Researcher: The target, a DUF4376 domain-containing protein from an unclassified Methylobacterium, has an aspartate in a short loop between two tryptophans. I have a nanobody aimed at that spot, with both chains numbered sequentially.

Target: MAYAYEAHLAAEAGGTTWDGWAVAVNERALTRTLSEVTATLLDARKDSDPWTFADGVDRPLTNDRLKVLSLQIRRHIGVCLAVYNQVAAGIGAGAITTAEVDGAFADVDAIVLKAAS

Starting nanobody: QVQLQESGGGLVQPGGSLRLSCTASESLSILDAVGWYRQISGKERELVARIINTEGYKDYSDSVKGRFTITRDNTKNTVYLQMNSLKRGDTAVYYCNAKRGRRGKVEDIWGQGTQVTVSS

The two are predicted to dock like this:
């Protein structure tokens, strides 16, 4: 249980990618995402406004694409949780090793990408 | 390990057309983006066109807009670059590139390149 929980936290905090760019997933990123989506809904954000990706580079990001990016962040979090719940159920059944836990969380990026398509 | 194989380069006259192909050794669905860069002699590689996995959004450099078209065929794991109205300035080595995301990091995967020469 403790091992799987730590693997979950590491997979979540490791971030995701979106359209070839590294995307941070942490409390600051979530707060900023909420703020910028809210600003979009209030007509206060411009299509020329930038977003800072995990590589530290600011890039223009249209309001429509910001909405898609925010869903990618949410999807990453949801997939990490879903993988954790499956792994936790397997540990409770005595059916899963730490190597299998690591393997399950290694699949997160592929699952996220498939779900986004 | 994903590998990329280009084909379709060659010699063509100005105003002519070529179609480049890039076949991936694995499904295109595991890649964040697939596209084409080129290296004109004496210059750095530059983006030509790419398809981004989100809804198949396409990104073209200004120099090729309206002349080049990128498409993909997921059943063949292949991305195509249709190059029309070719100019002498399009002469370059064209490289297929894929971007793969893993644990918050982006890997670049490059093909070997294919030469396109526009000359009369």
């Amino acid at each position: 249980m403790a091992y799987a929980y730590e693997a979950h936290l590491a997979a979540e905090a490791g971030g995701t990618t979106w359209d070839g760019w590294a995307v941070a997933v942490n409390e600051r990123a979530l707060t900023r995402t909420l703020s910028e989506v809210t600003a979009t809904l209030l007509d206060a954000r411009k299509d020329s406004d930038p977003w800072t990706f995990a590589d530290g580079v600011d890039r223009p990001l249209t309001n429509d694409r910001l909405k898609v990016l925010s869903l990618q962040i949410r999807r990453h979090i949801g997939v990490c949780l879903a993988v954790y719940n499956q792994v936790a159920a397997g540990i409770g059944a005595g059916a899963i090793t730490t190597a299998e836990v690591d393997g399950a969380f290694a699949d997160v990026d592929a699952i996220v990408l498939k779900a986004a398509s | 390990q994903v590998q990329l194989q280009e084909s379709g380069g060659g010699l063509v006259q100005p105003g002519g057309s070529l179609r480049l192909s890039c076949t991936a050794s694995e499904s295109l669905s595991i890649l964040d983006a697939v596209g084409w860069y080129r290296q004109i002699s004496g210059k750095e590689r530059e983006l030509v066109a790419r398809i981004i996995n989100t809804e198949g959004y396409k990104d073209y450099s200004d120099s090729v807009k309206g002349r080049f078209t990128i498409t993909r065929d997921n059943t063949k794991n292949t991305v195509y670059l249709q190059m029309n109205s070719l100019k002498r300035g399009d002469t370059a080595v064209y490289y297929c590139n894929a971007k793969r995301g893993r644990r918050g990091k982006v890997e670049d995967i490059w093909g070997q390149g294919t030469q396109v020469t526009v000359s009369s």

How do they meet?

Modeller: That aspartate is the target's Asp19, flanked by Trp18 and by Gly20 and Trp21. The nanobody's CDR1 and CDR2 meet this loop, CDR2 also reaches a helix at Arg65, and CDR3 lies along the neighbouring strands. All structures and effects here are computed, with each outcome resting on a model's score for the predicted interface, not a measurement. Each variant is compared with the template, the best design so far.

Researcher: What does D32G/I52G/N53I do?

Modeller: Predicted affinity is much lower, and the variant cannot be placed reliably. In CDR1, Asp32 hydrogen-bonds to the target's Thr17 and the backbone of Gly20, while CDR2's Ile52 rests against Asp19. Glycines remove both side chains, though their effects cannot be separated from that of N53I.

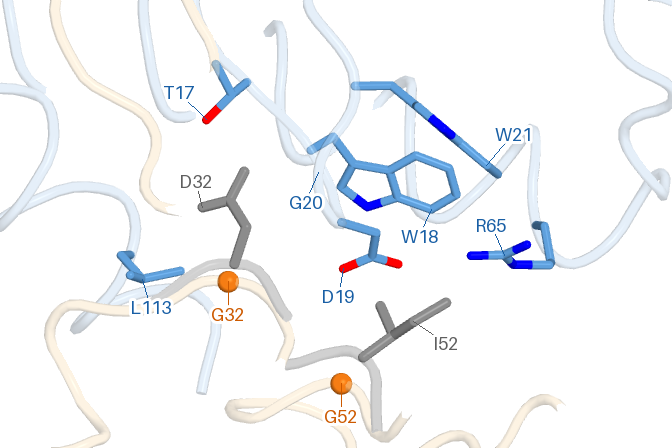
D32G and I52G laid onto the template's pose near target Thr17, Asp19 and Gly20, with old side chains gray, new ones orange and target residues blue. The close-ups each come from a single predicted structure, whose polar contacts are dashed; only those that persist from model to model count as bonds in the text.

Researcher: And D32E/T54I/R102Y?

Modeller: It is inferior by the score, with an uncertain pose. Glutamate keeps the charge at 32, but isoleucine lacks the hydroxyl with which Thr54 bonds to the target's Asp19. Arg102 in CDR3 only grazes the target's Asp109. No single edit can be blamed.

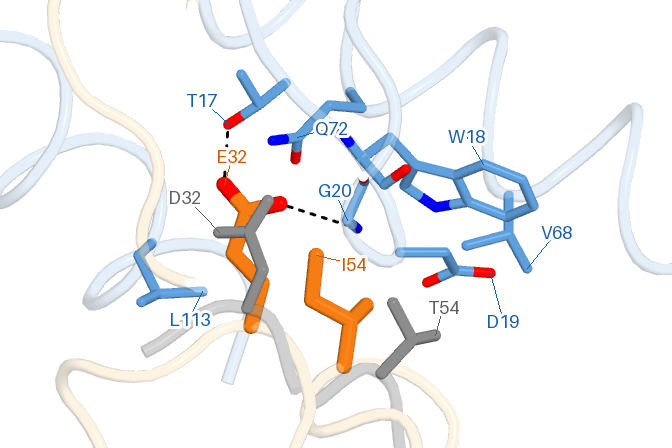
D32E and T54I beside target Thr17, Trp18, Asp19 and Gly20.

Researcher: What about D32E/I52G/K58T?

Modeller: This is predicted to boost binding and becomes the template. Glu32 keeps the bonds to the target's Thr17 and Gly20 and also reaches the backbone of Trp18. Gly52 hardly meets the target, and Thr58 has no steady contact. Elsewhere in CDR2, Arg50 settles against the target's Trp21, Asn53's backbone bonds to Asp19, and Asp59 forms a salt bridge with Arg65. A longer acid and less bulk at 52 may together let the target's loop sit closer. D32E and I52G each appeared in a losing variant, so context matters.

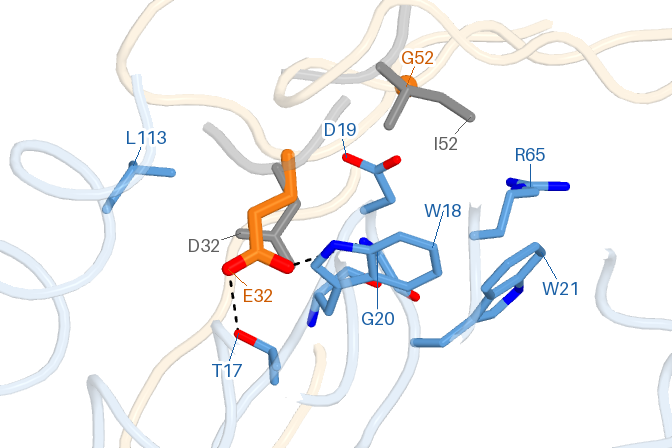
D32E and I52G around the target's stretch from Thr17 to Trp21.

Researcher: How does G52R/Y57S/G104N fare?

Modeller: Predicted affinity is far lower, and no dependable pose emerges. Serine removes the Tyr57 ring that lies against the target's Arg65. The other edits add side chains where glycines skim the target, Gly52 at Asp19 and Gly104 along Gly14 to Thr17, so crowding is possible.

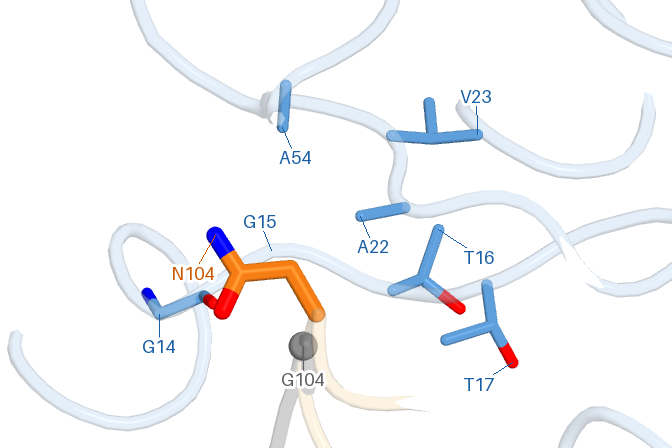
G104N beside target Gly14, Gly15, Thr16, Thr17 and Ala22.

Researcher: And R50S/Y57S/G104E?

Modeller: By the score it is greatly inferior, with its position unresolved. Arg50 sits near a like charge, the target's Arg65, but it also bonds to Asp19's backbone and leans on Trp21, which serine is probably too short to do. Tyr57 and Gly104 are again replaced together, so their effects stay entangled.

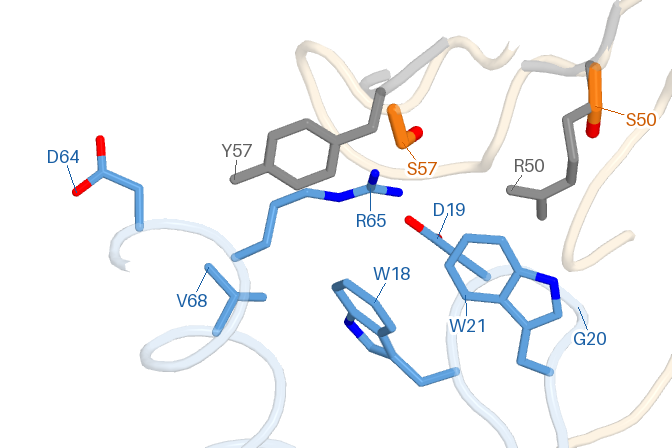
Y57S and R50S laid onto the template's pose near target Asp19, Trp21 and Arg65.

Researcher: What happens with E32A/E55L/R103Y?

Modeller: It is predicted to diminish binding sharply, and the model finds no convincing arrangement. Alanine cannot make Glu32's hydrogen bonds, a likely cost. Glu55 lies against the target's Val68, and Arg103 bonds to Asp109 through its backbone, so those contacts say little against leucine or tyrosine.

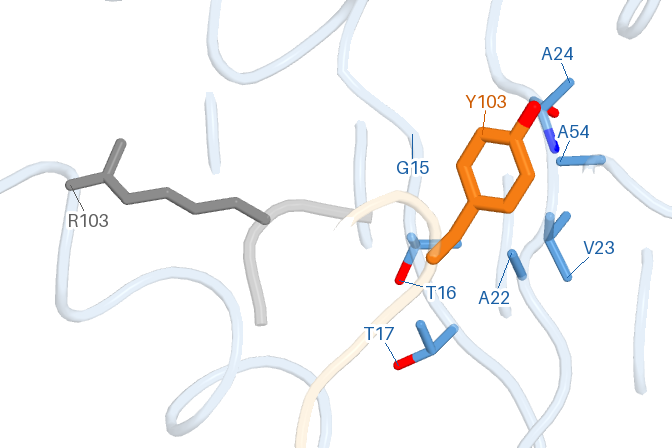
R103Y laid onto the template's pose near target Gly15, Thr16, Thr17 and Ala22.

Researcher: What about E32R/T54R/K105R?

Modeller: Predicted affinity is much lower, without a trustworthy pose. Glu32 accepts hydrogen bonds from the target's loop, whereas arginine is a donor. Thr54 bonds to the target's Asp19, and although arginine could complement that charge, it may be too long. Lys105 only brushes the target's Thr17.

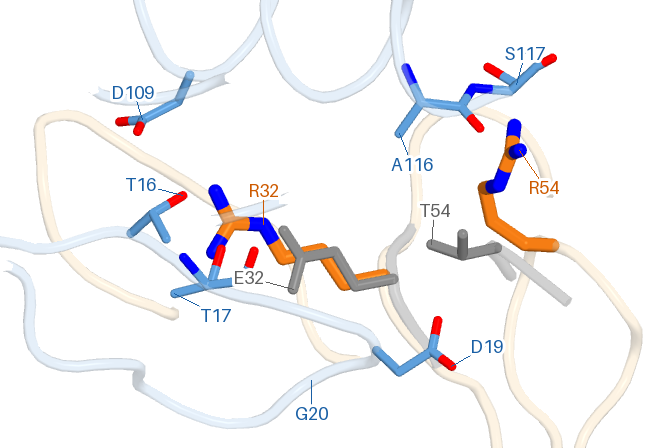
E32R and T54R laid onto the template's pose near target Thr17, Asp19 and Ala116.

Researcher: And T54V/E55D?

Modeller: The pair is superior by the score and is carried forward. Val54, about threonine's size, gives up the side-chain bond to the target's Asp19, keeps the backbone one, and nestles against Trp18 and Asp19. Asp55 leaves the target's Val68 for a salt bridge with Arg65, despite lying near the negative Asp19. The nanobody's Asp59 loses its bridge to Arg65, while Arg50 moves clear of that positive charge and pairs with Asp19. Closer packing and rearranged charges may both contribute.

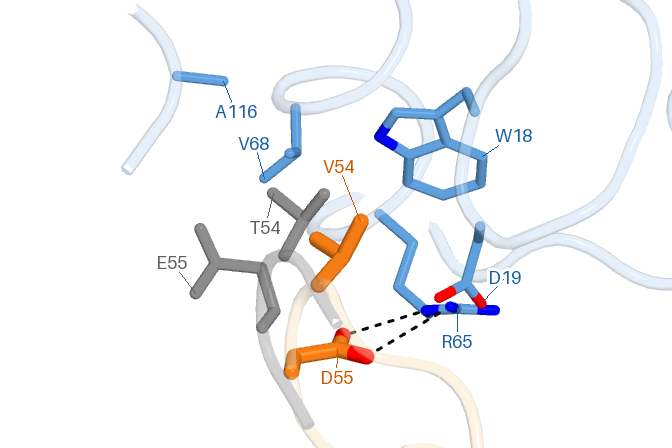
T54V and E55D among target Trp18, Asp19, Arg65 and Val68.

Researcher: How does E32Q/R50P/G104L compare?

Modeller: Predicted affinity is far lower, and the placement is unreliable. Proline cannot supply Arg50's salt bridge to the target's Asp19 and may distort the nanobody's strand. Glutamine removes the charge at 32, and leucine adds bulk at 104. Any of these could matter.

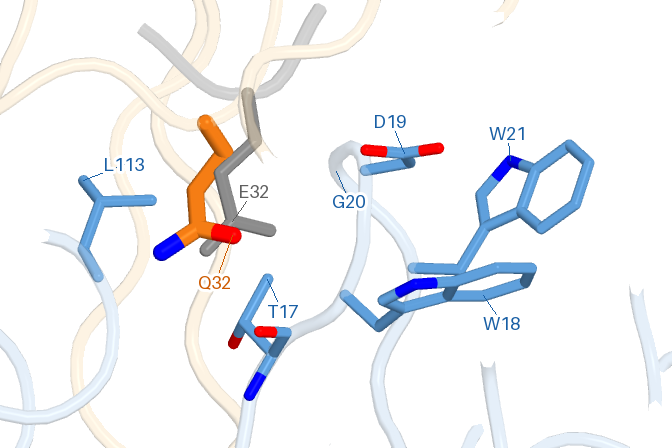
E32Q beside target Thr17, Trp18, Asp19 and Gly20.

Researcher: What does E32Q/V54R do?

Modeller: It is predicted to diminish binding greatly. Gln32 still bonds to the target's Thr17 and Gly20, but loses glutamate's bonds to the backbone of Trp18 and Asp19, perhaps because an amide has one accepting oxygen where a carboxylate has two. Arg54 abandons valine's contacts and merely grazes the target's Leu113 and Ala116. Asn53's backbone bond to Asp19 also goes, so the hold on the loop appears to loosen at both edited sites.

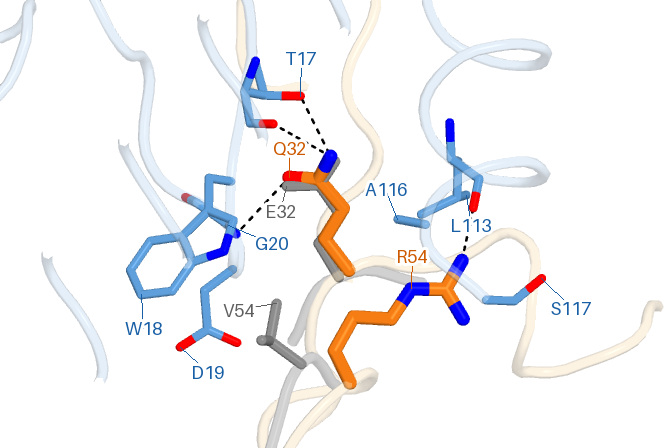
E32Q and V54R near target Thr17, Trp18, Asp19, Leu113 and Ala116.

Researcher: And R50Y/D55N/G101L?

Modeller: This one is far inferior by the score, with no settled pose. It neutralizes the nanobody's side of both the Arg50 bridge to the target's Asp19 and the Asp55 bridge to Arg65, a plausible cause. Leucine also adds bulk where Gly101 passes the target's Thr17 and Asp109.

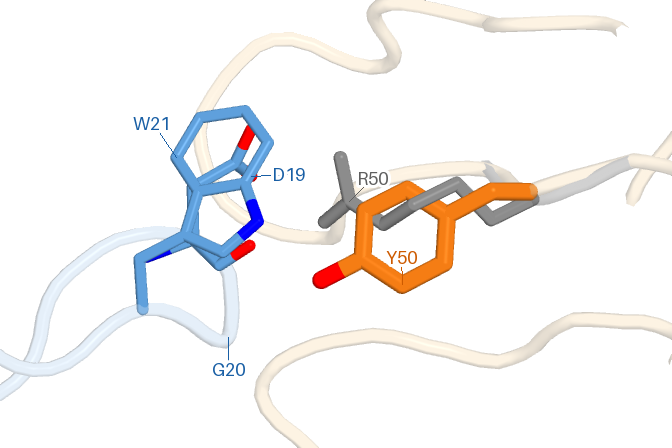
R50Y laid onto the template's pose beside target Asp19, Gly20 and Trp21.

Researcher: What about N53I/D55Y/R102V?

Modeller: Predicted affinity is higher, making this the template. Tyr55 gives up the salt bridge, removes a negative charge near the target's Asp19, and lies against Trp18 and Val68, a hydrophobic surface suited to a ring. The nanobody's Tyr57 now also meets Trp18, and Asp59 regains Arg65. Val54 shifts from the target's Trp18 and Asp19 to Ala116, and Val106 leaves Gly20. Ile53 loses the backbone bond to Asp19, and Val102 is as peripheral as the arginine was. The contacts point to Tyr55, but no variant isolates it.

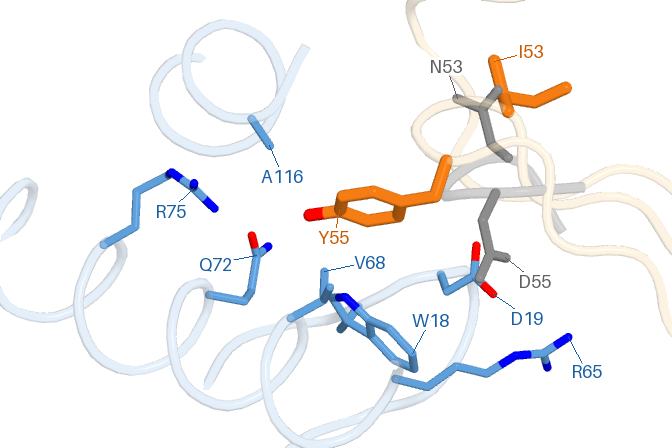
D55Y and N53I near target Trp18, Asp19, Arg65 and Val68.

Researcher: How does G52I/V54T/Y55E fare?

Modeller: It is predicted to diminish binding heavily, and the pose is in doubt. These are the starting residues, restored in a changed context. Bulk returns at 52, a hydroxyl is introduced by the target's Ala116, and an acid replaces the ring on Trp18 and Val68, probably undoing hydrophobic contact.

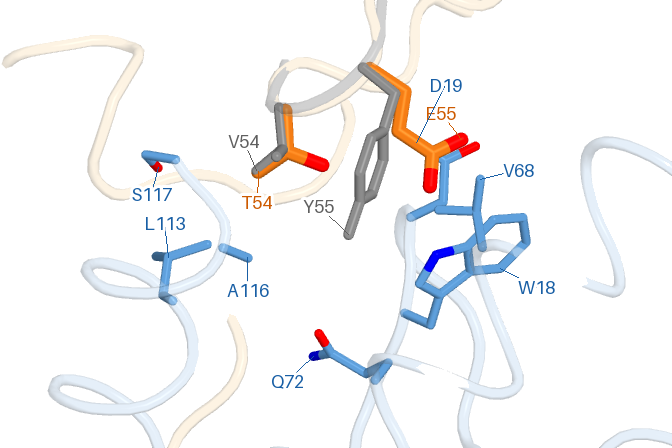
Y55E and V54T laid onto the template's pose near target Trp18, Val68 and Ala116.

Researcher: And G52N/Y55L/T58D?

Modeller: Predicted affinity is again much lower, with no clear placement. Leucine is hydrophobic but lacks tyrosine's flat face for the target's Trp18, and asparagine may crowd the space beside Asp19. Thr58 now bonds to the target's Arg65 through its backbone, which aspartate could also do, so that edit's role is unclear.

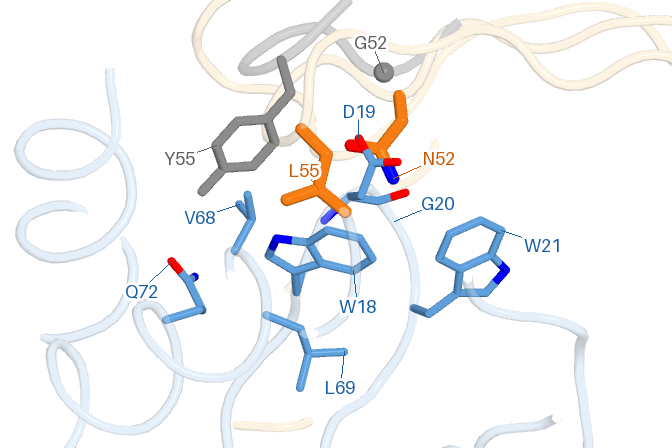
Y55L and G52N laid onto the template's pose near target Trp18, Asp19 and Val68.

Researcher: What happens with E32L/G52H/V54L?

Modeller: It is markedly inferior by the score, and the nanobody docks differently. Leu32 touches the target's Leu9 and Glu12, His52 bonds to Glu12, and Leu54 leaves Ala116 for Glu27 and Ile77. Leucine cannot reproduce Glu32's bonds to the target's loop, which may help explain the move.

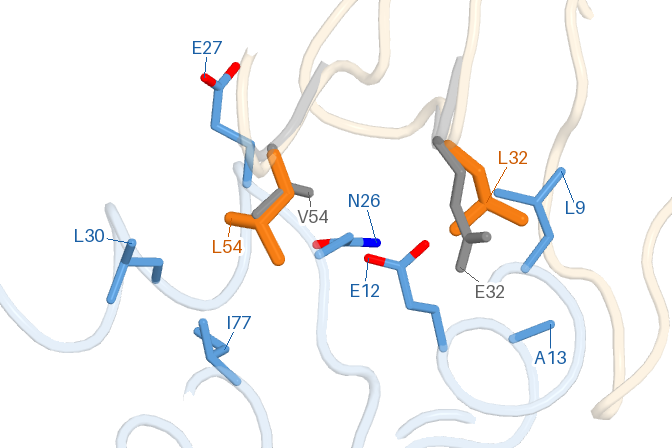
E32L and V54L near target Leu9, Glu12, Glu27 and Ile77, with the template laid onto the new pose.

Researcher: What about A33K/V106N?

Modeller: The pair is predicted to diminish binding severely, leaving the pose undetermined. Ala33 in CDR1 skims the target's Asp19 and Gly20, where lysine may not fit. Val106 in CDR3 rests on the target's Trp21 and Ala22, a nonpolar patch likely to suit asparagine less.

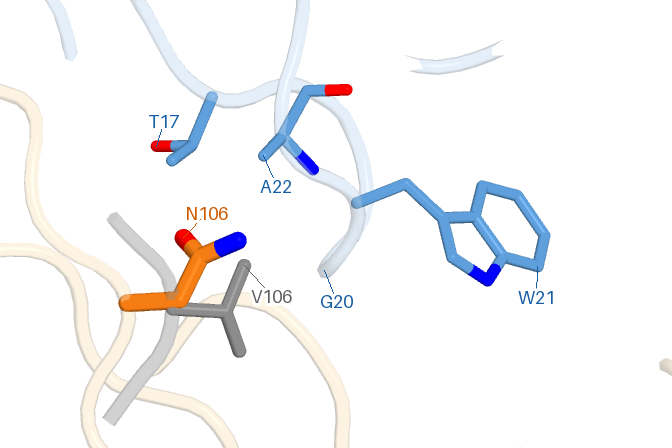
V106N laid onto the template's pose beside target Trp21 and Ala22.

Researcher: And V54L/D59G/G104K?

Modeller: Predicted affinity is far lower, and the model cannot position it with confidence. Glycine removes Asp59's salt bridge to the target's Arg65. Leucine enlarges the residue against the target's Ala116, and lysine may crowd the stretch that Gly104 skims.

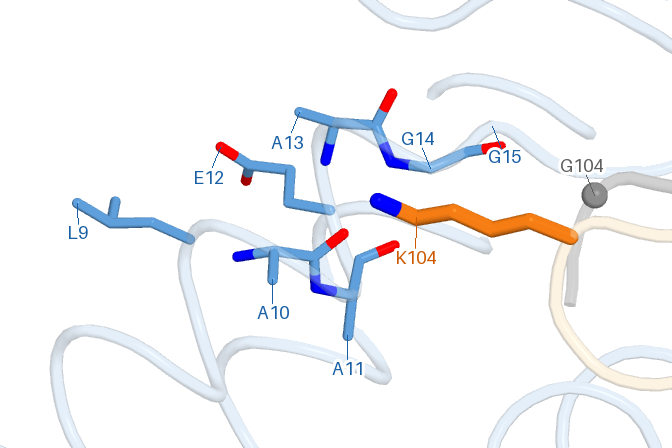
G104K laid onto the template's pose near target Glu12, Ala13, Gly14 and Gly15.

Researcher: Which design comes out on top?

Modeller: The template made by N53I/D55Y/R102V. Relative to the start it carries D32E/I52G/N53I/T54V/E55Y/K58T/R102V, its predicted affinity is much higher, and its interface is modelled with confidence.

Final nanobody: QVQLQESGGGLVQPGGSLRLSCTASESLSILEAVGWYRQISGKERELVARIGIVYGYTDYSDSVKGRFTITRDNTKNTVYLQMNSLKRGDTAVYYCNAKRGVRGKVEDIWGQGTQVTVSS

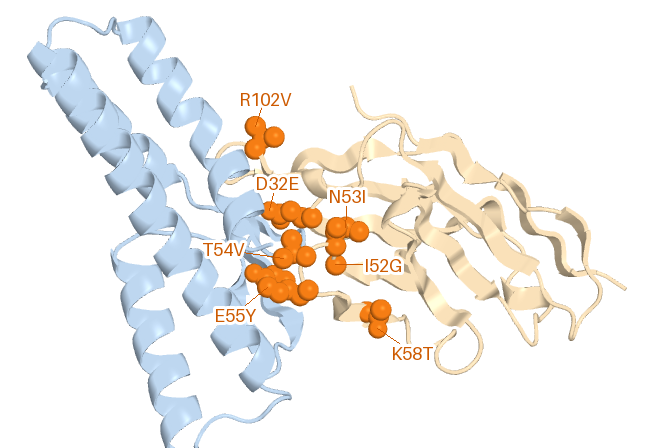
The whole final complex, with the target pale blue, the nanobody pale orange and side chains that differ from the start as orange spheres.

Researcher: So what does this target want from a binder?

Modeller: The predictions favor a polar grip on the target's Asp19 loop, with hydrophobic contact on both flanking tryptophans. The nanobody's Glu32 bonds to Thr17 and the loop's backbone, while its Arg50 pairs with Asp19 and leans on Trp21. Tyrosines at 55 and 57 cover the target's Trp18 and reach Val68 and Arg65 respectively, and an acid at 59 bridges to Arg65. Compact valines at 54 and 106 suit the target's Ala116 and its Trp21 and Ala22. In CDR3, Lys99 rests on the target's Gly20, and Arg103's backbone bonds to Asp109.

The predictions disfavor losing the acid at 32, replacing Arg50 or Tyr57, putting anything larger than valine at 54, and adding side chains at Gly52 or Gly104. Every variant combines edits, so these are patterns across designs rather than isolated effects.